A Minibinder for a Bacterial Thiamine-Phosphate Synthase, Swap by Swap

The target is a secondary thiamine-phosphate synthase enzyme from bacteria; the sequence shown may be one domain of it. The binder is a minibinder of 89 residues. Every structure and every outcome described here is computed, and nothing has been measured.

Target sequence: MDRLLVDTSSREQMVNITTPTQGLVSQRGWHDGVLTLFCPHTSAAVVLSEGNDPAVGTDLLRNLSRLLPRDAGYIHPGNPDAHLKSIMVGQSVQILVEQGCLLLGSWQGVFFCEFDGPRPREVWVKFKA

Starting binder sequence: GVKFKWTKKAVDNFVRRYRNRLKLPRGSALEEAAFNNFTVEMFKEMIEDLKEQLKEEKDKEERKEIKESLKVVKKFLKEVKEEKKKQAQ

The site on the target has three parts. One is a helical stretch from Thr18 to Arg28, with polar residues such as Thr19, Gln22, Ser26 and Gln27 beside the more hydrophobic Pro20 and Leu24. The second is an edge of strand around Leu5, Val6 and Asp7. The third is a loop from Gln99 to Trp107, which mixes hydrophobic side chains with exposed backbone.

The starting binder meets this site with an extended N-terminal segment and two helices. In the segment, the binder's Gly1 and Lys3 pair backbone to backbone with the target's Asp7 and Leu5, Lys3 also forms a salt bridge with Asp7, and Phe4 sits against Pro20, Gly23 and Leu24. The first helix runs along the target's Gln22 to Gln27, where Lys9 and Asn13 hydrogen-bond to the backbone of Gln27 and Ser26. The second helix spans the target's loop and reaches Thr19 through Glu45. A third helix makes no listed contact. Each trial below changes the current lead, and a swap is kept only if the prediction improves.

Trial 1 makes two swaps on the second helix, Leu30→Trp and Glu45→Ser. The pair underperforms the current lead in silico. Leu30 lies against the target's Glu98 and Gln99, while Trp30 turns to Leu103 instead. Glu45 hydrogen-bonds to the target's Thr19; Ser45 still touches Thr19 but loses that bond, perhaps because serine is shorter. The two swaps come together, so neither can be blamed alone, and the starting design remains the lead.

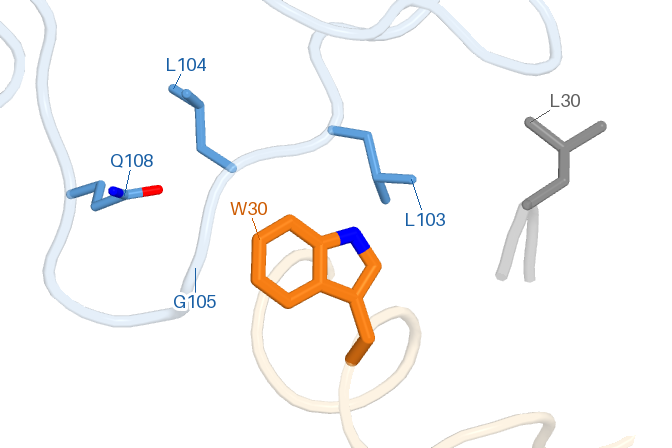
Close-up of Leu30→Trp, with the old side chain in gray, the new one in orange and the target's Leu103, Leu104, Gly105 and Gln108 in blue; the old binder is laid onto the new pose. In every panel, a dashed line is a polar contact in that particular model; some don't hold up in repeat predictions, and the text doesn't count them.

Trial 2 combines Lys3→Arg in the N-terminal segment, Ala10→Trp on the first helix and Glu45→Asp on the second. The calculation strongly disfavors this trio, and the model does not settle on a trustworthy placement, so there are no new contacts to read. In the lead, Ala10 is a small residue resting against the target's Gln27. Tryptophan is far larger, and crowding there is a plausible cause, though the trial cannot separate it from the other two swaps. None is carried forward.

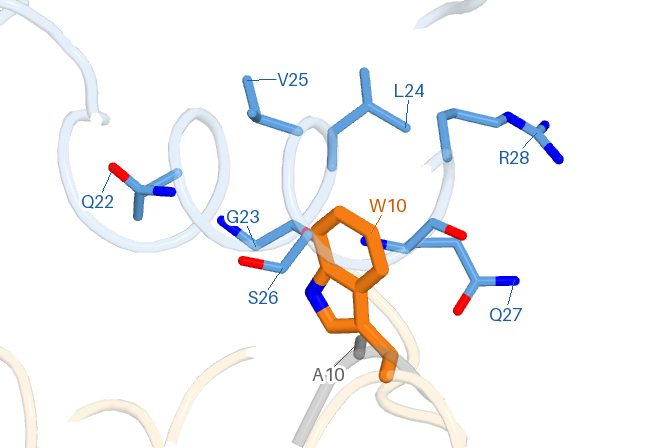
Close-up of Ala10→Trp, with the variant laid onto the earlier design's pose and the target's Gln22, Gly23, Leu24, Val25, Ser26, Gln27 and Arg28 drawn.

Trial 3 pairs Arg17→Ala on the first helix with Thr39→Tyr on the second. The modelled interface improves, and both swaps enter the current lead. Arg17 hydrogen-bonds to the backbone of the target's Trp30 and touches Gly100; Ala17 gives up the bond but keeps the Gly100 contact. Thr39 has no steady contact, whereas Tyr39 hydrogen-bonds to the backbone of the target's Leu102. Tyrosine's larger, partly polar side chain may help here, but the gain belongs to the pair. Elsewhere, Val2 now meets Val6, Ala10 meets Ser26 and Phe14 meets Cys101.

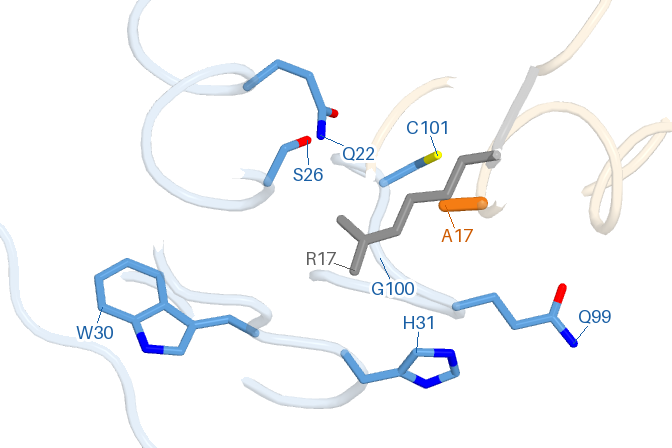
Close-up of Arg17→Ala, with the target's Gln22, Ser26, Trp30, His31, Gln99, Gly100 and Cys101 drawn.

Trial 4 returns to the start of the second helix with a single swap, Leu30→His. The prediction stays about level with the current lead, so leucine stays. Leu30 touches the target's Glu98 and Leu103, and His30 moves to Trp107, which Ala34 now meets as well. Phe14 gains a hydrogen bond from its own backbone to Ser26 but leaves Cys101, and Arg21 loses its hydrogen bonds to the backbone of Glu98 and Cys101. Gains and losses may roughly cancel.

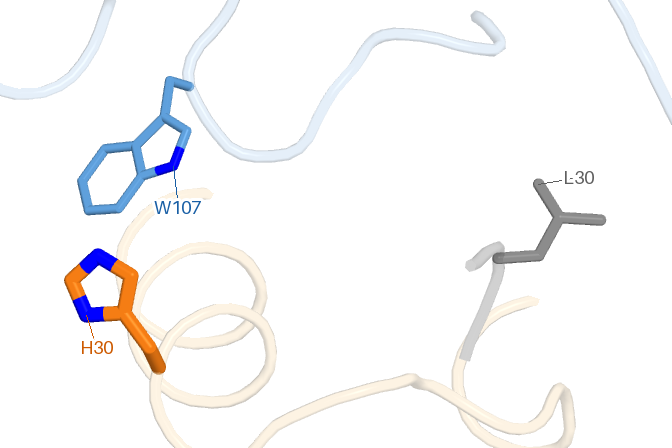
Close-up of Leu30→His, with the old binder laid onto the new pose and the target's Trp107 drawn.

Trial 5 makes three swaps: Lys3→Arg in the N-terminal segment, and Lys9→Pro and Ala17→Leu on the first helix. The trio underperforms by a wide margin in silico and is dropped. Arg3 keeps everything Lys3 has, namely the backbone pairing with the target's Leu5 and the salt bridge with Asp7. Lys9 hydrogen-bonds to the backbone of Gln27, while Pro9 has only a marginal contact with Ser26; proline's side chain cannot form such a bond, which probably contributes. Leu17 leaves Gly100 for Gln22 and Leu102. Thr7 also loses its bond to Gln27, and the trial does not say which swap costs most.

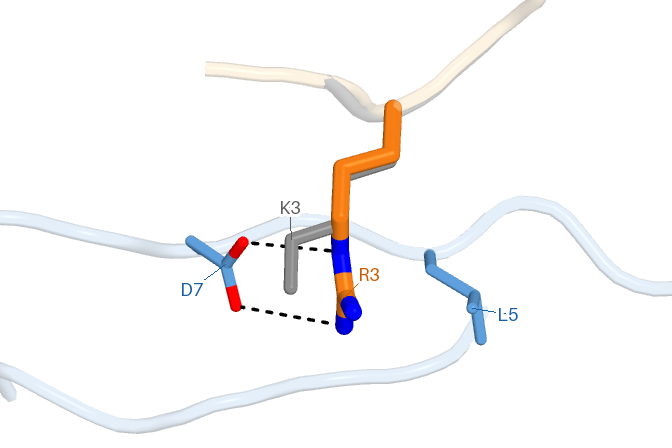
Close-up of Lys3→Arg, with the target's Leu5 and Asp7 drawn.

Trial 6 tries Lys3→Arg again, now with Phe4→Leu in the same segment and Phe38→Val on the second helix. The modelled interface deteriorates, and the lead is unchanged. This time Arg3 keeps only a faint contact with the target's Leu5, without the salt bridge to Asp7. Leu4 holds Pro20 and Gly23 but no longer reaches Leu24, as might be expected of a smaller side chain. Phe38 rests on Asn16, Thr18 and Gly51; Val38 keeps Gly51 alone, though its backbone now hydrogen-bonds to Asn52. The loss cannot be assigned to one swap.

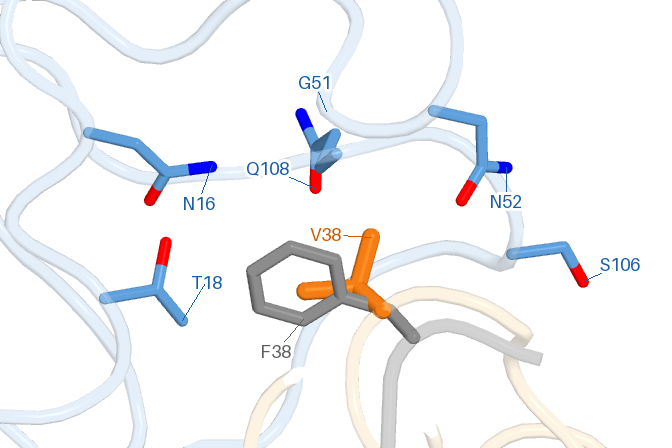
Close-up of Phe38→Val, with the target's Asn16, Thr18, Gly51, Asn52, Ser106 and Gln108 drawn.

Trial 7 makes one conservative swap in the N-terminal segment, Val2→Ile. The calculation neither favors nor disfavors it, and valine stays. Val2 sits among the target's Val6, Ile17 and Pro20. Ile2 keeps Ile17 and Pro20 and exchanges Val6 for Val15. Both side chains are hydrophobic and similar in size, which fits an even result.

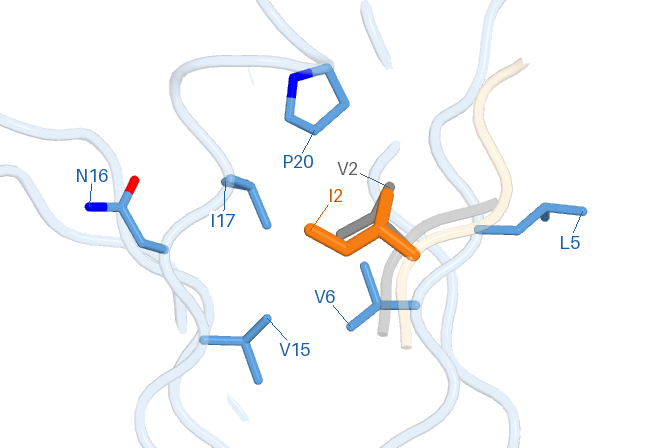
Close-up of Val2→Ile, with the target's Leu5, Val6, Val15, Asn16, Ile17 and Pro20 drawn.

Trial 8 swaps Phe14→Val on the first helix and Glu45→Phe on the second. The pair is disfavored by the calculation and is not kept. Phe14 touches the target's Gln22 and Cys101, and the smaller Val14 reaches only Gln22. Glu45 loses its hydrogen bond to Thr19, and Phe45 has just a slight contact there. Phenylalanine's hydrocarbon side chain cannot replace that bond, a likely part of the cost, although the change at position 14 may matter too.

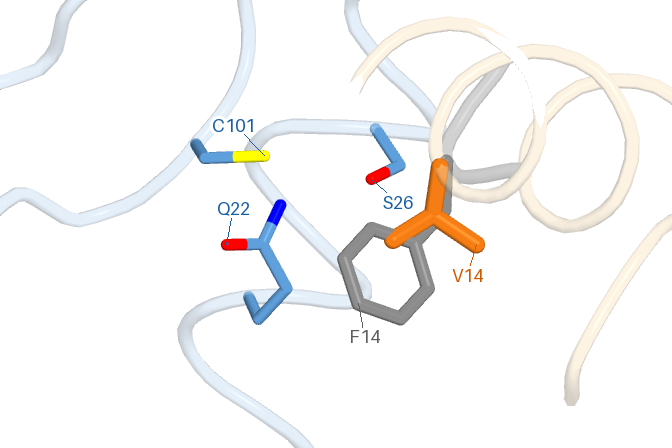
Close-up of Phe14→Val, with the target's Gln22, Ser26 and Cys101 drawn.

Trial 9 makes two swaps on the second helix, Asn36→Lys and Met42→Phe. The new version underperforms the current lead in silico, so Asn36 and Met42 remain. Asn36 hydrogen-bonds to the backbone of the target's Gly105 and Ser106, whereas Lys36 finds no steady partner. Met42 lies against Thr19 and Gln22; Phe42 shifts to Thr18. The binder's Tyr18 gains a hydrogen bond to Gln22, but Arg21 loses its bonds to the loop backbone. The lost bonds may outweigh the new one, with the two swaps' shares unknown.

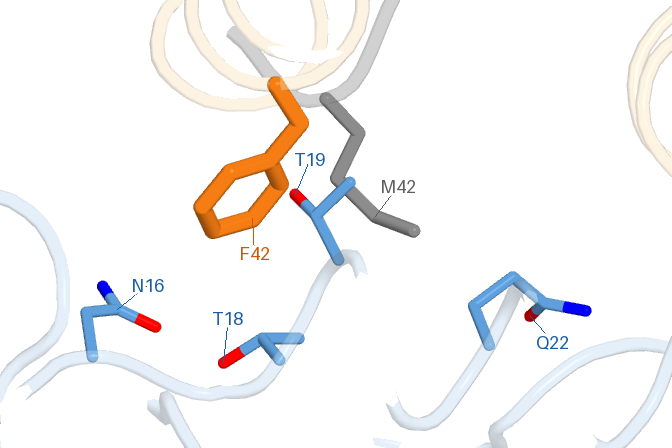
Close-up of Met42→Phe, with the target's Asn16, Thr18, Thr19 and Gln22 drawn.

Trial 10 combines Asn20→Leu on the first helix with Asn36→Ala and Glu45→Phe on the second. The modelled interface deteriorates, and all three swaps are dropped. Leu20 gains only faint contacts with the target's His31 and Gln99, where Asn20 has none. Ala36 loses the hydrogen bonds to the backbone of Gly105 and Ser106, since alanine's side chain cannot make them. Phe45 still touches Thr19 but lacks glutamate's hydrogen bond. Two polar links vanish together, so their separate costs stay open.

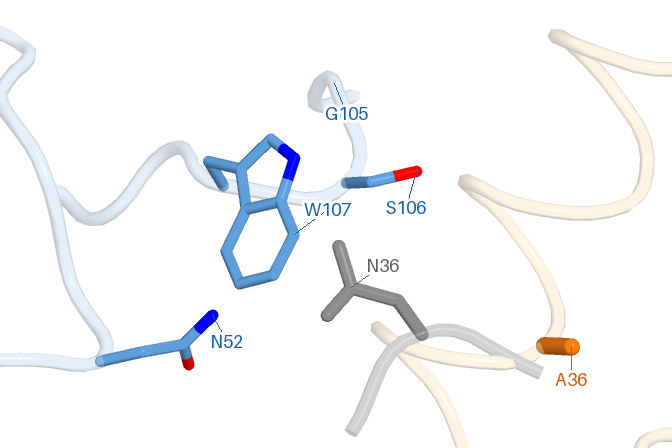
Close-up of Asn36→Ala, with the target's Asn52, Gly105, Ser106 and Trp107 drawn.

Trial 11 tests position 45 by itself, with Glu45→Leu. The swap is disfavored by the calculation, and glutamate stays. Leu45 still rests against the target's Thr19, so what disappears at this position is the hydrogen bond, which leucine's nonpolar side chain cannot form. That is the likeliest reason for the loss. Other contacts shift too: Thr7 lets go of Gln27 and Phe4 leaves Leu24, while Trp6 gains Gln22 and Ser26 and Asn37 gains a bond to Asn52.

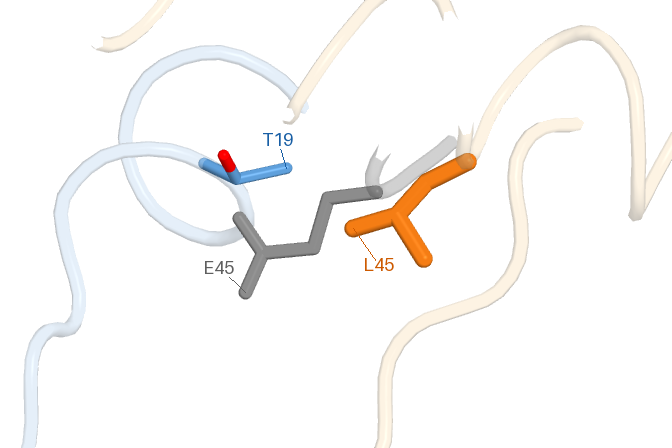
Close-up of Glu45→Leu, with the target's Thr19 drawn.

Trial 12 makes a single swap in the middle of the second helix, Phe38→Lys. The new version outperforms the current lead in silico and replaces it. Phe38 touches the target's Asn16, Thr18 and Gly51. Lys38 gives these up and hydrogen-bonds to the backbone of Gly105 and Gln108, which phenylalanine's side chain cannot do; this probably drives the gain. Nearby, Glu31 gains a hydrogen bond from its own backbone to Ser106, and Ala34 settles against Ser106 and Trp107. The improvement comes despite Phe14 leaving Cys101 and Arg21 losing its bonds to the backbone of Glu98 and Cys101.

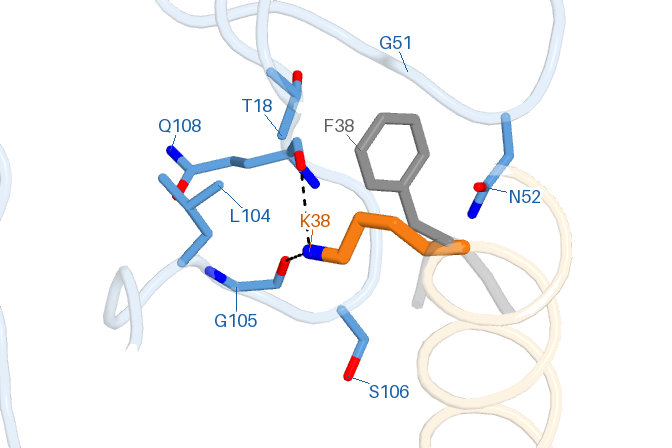
Close-up of Phe38→Lys, with the target's Thr18, Gly51, Asn52, Leu104, Gly105, Ser106 and Gln108 drawn.

Trial 13 pairs Ala10→Phe on the first helix with Tyr39→Phe on the second. The prediction collapses, far below the current lead, and again the model offers no placement reliable enough to interpret. In the lead, Ala10 nestles against the target's Ser26 and Gln27, and Tyr39 touches Cys101. Phe39 differs from tyrosine only by a missing hydroxyl, while Phe10 is much bulkier than alanine, so crowding at position 10 is the more natural suspicion. The trial does not prove it, and neither swap is kept.

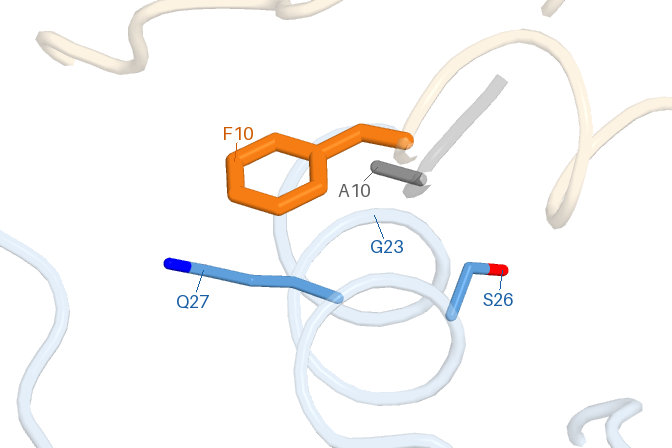
Close-up of Ala10→Phe, with the target's Gly23, Ser26 and Gln27 drawn.

Trial 14 trims position 30 with Leu30→Ala. The outcome is essentially unchanged, and leucine stays in the lead. In this lead Leu30 only grazes the target's Trp107, and Ala30 does the same, so there is little for the smaller side chain to lose. The salt bridge between Lys3 and Asp7 drops out of this model, yet the prediction does not move noticeably.

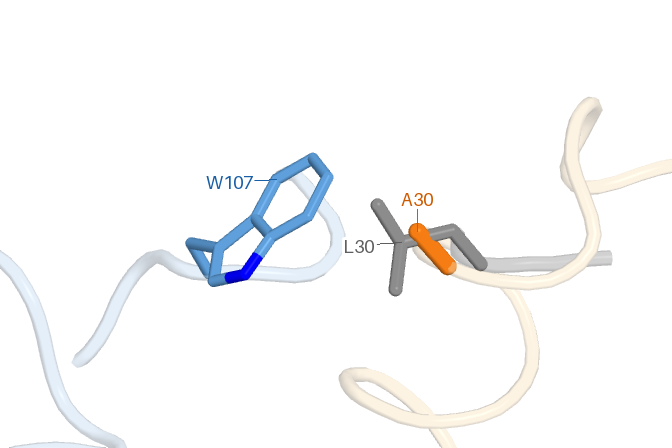
Close-up of Leu30→Ala, with the target's Trp107 drawn.

Trial 15 makes three swaps: Arg21→Met on the first helix, Val40→Ala on the second and Ser69→Leu on the third. The trio is favored by the calculation, and all three are carried forward. Met21 touches the same target residues as Arg21, Cys101 and Leu103, and an uncharged side chain may suit these hydrophobic neighbors better. Positions 40 and 69 have no steady contact before or after. Glu31 gains a contact with Ser106, and Asn37 gains a hydrogen bond to Asn52. The contacts do not show which swap earns the improvement.

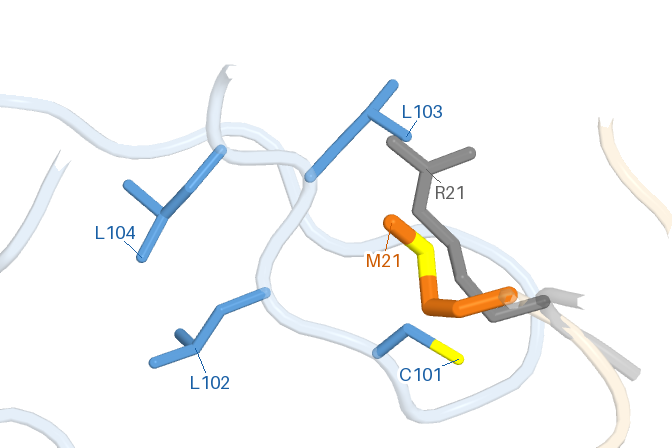
Close-up of Arg21→Met, with the target's Cys101, Leu102, Leu103 and Leu104 drawn.

Trial 16 swaps Asn37→Ser and Met46→Gln, both on the second helix. The modelled interface deteriorates, and the lead stands. Asn37 loses its hydrogen bond to the target's Asn52, and the shorter Ser37 finds no steady contact. Position 46 has a slight contact with Thr19 either way. Leu30 gains Glu98, Gln99 and Leu103, but Ala17, Asn20 and Met21 each lose a contact with the loop. The lost bond at position 37 is a reasonable suspect, not an isolated one.

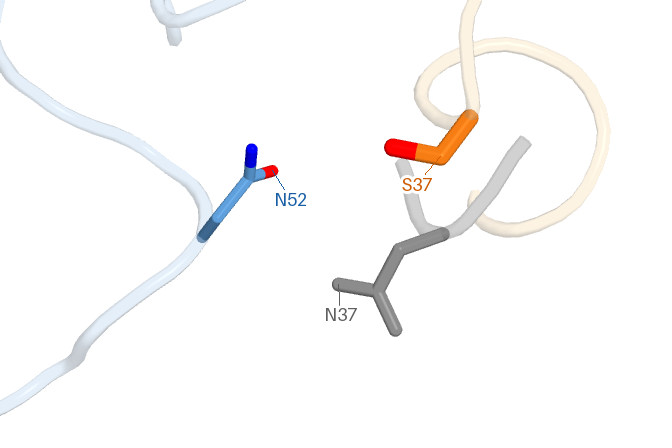
Close-up of Asn37→Ser, with the target's Asn52 drawn.

Trial 17 changes the third helix with Lys84→Gln. It performs about as well as the current lead in silico, so lysine stays. Neither side chain has a steady contact with the target. The model does lose Lys3's pairing with Leu5 and its salt bridge with Asp7, along with Glu31's contact with Ser106. The contacts do not explain why the prediction holds steady.

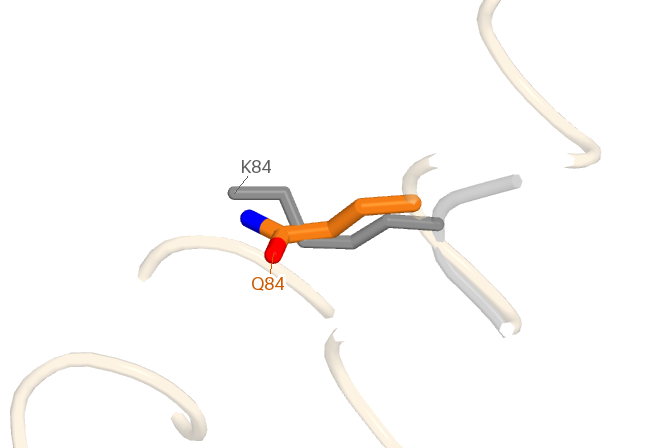
Close-up of Lys84→Gln, with no target residue close enough to be drawn.

The best design overall is the one that emerges from trial 15. It carries Ala17, Met21, Lys38, Tyr39, Ala40 and Leu69, and it far outperforms the starting design in silico, with a confidently predicted interface.

Final binder sequence: GVKFKWTKKAVDNFVRAYRNMLKLPRGSALEEAAFNNKYAEMFKEMIEDLKEQLKEEKDKEERKEIKELLKVVKKFLKEVKEEKKKQAQ

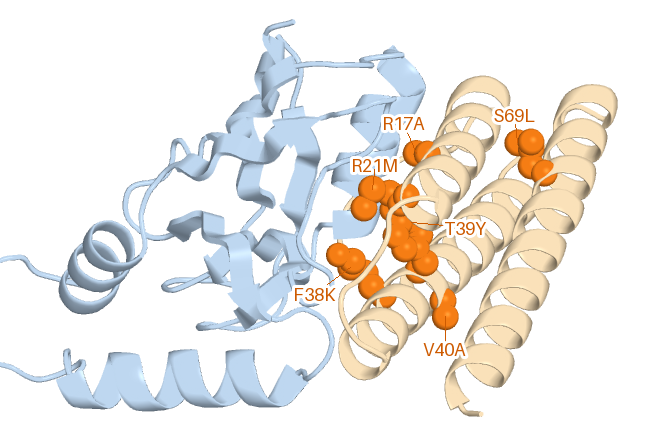
The whole final complex, with the target in pale blue, the binder in pale orange and the side chains that differ from the start as orange spheres.

What does this target want from a binder, as far as the predictions go? On the second helix, they favor side chains that can hydrogen-bond. Position 45 gives the clearest lesson: glutamate bonds to the target's Thr19, leucine alone makes the prediction worse, and serine, aspartate and phenylalanine appear only in combinations that also lose. At position 38, lysine alone improves on phenylalanine by reaching the backbone of Gly105 and Gln108. Asparagine at position 37, bonded to Asn52, also looks worth keeping, though its only test came with a second swap.

Along the target's Ser26 and Gln27, the final model relies on Lys9 and Asn13 for hydrogen bonds to the backbone, with a small alanine at position 10 between them. Tryptophan and phenylalanine at position 10 both accompany collapsed predictions, so bulk there is best avoided, even though other swaps were present each time. Proline at position 9 carries a similar warning.

The N-terminal segment supplies hydrophobic contact through Val2 and Phe4, and isoleucine serves about as well as valine at position 2. Lys3 pairs with the target's strand and faces Asp7, but its salt bridge comes and goes without a clear effect, and arginine there was never tested alone. Against the loop, the best design uses Ala17 and Met21, both of which arrived with other swaps. Position 30 tolerates histidine or alanine, so it is a poor place to look for large gains. The predictions favor keeping the polar links to Thr19 and the loop backbone, keeping position 10 small, and testing the bundled swaps one at a time.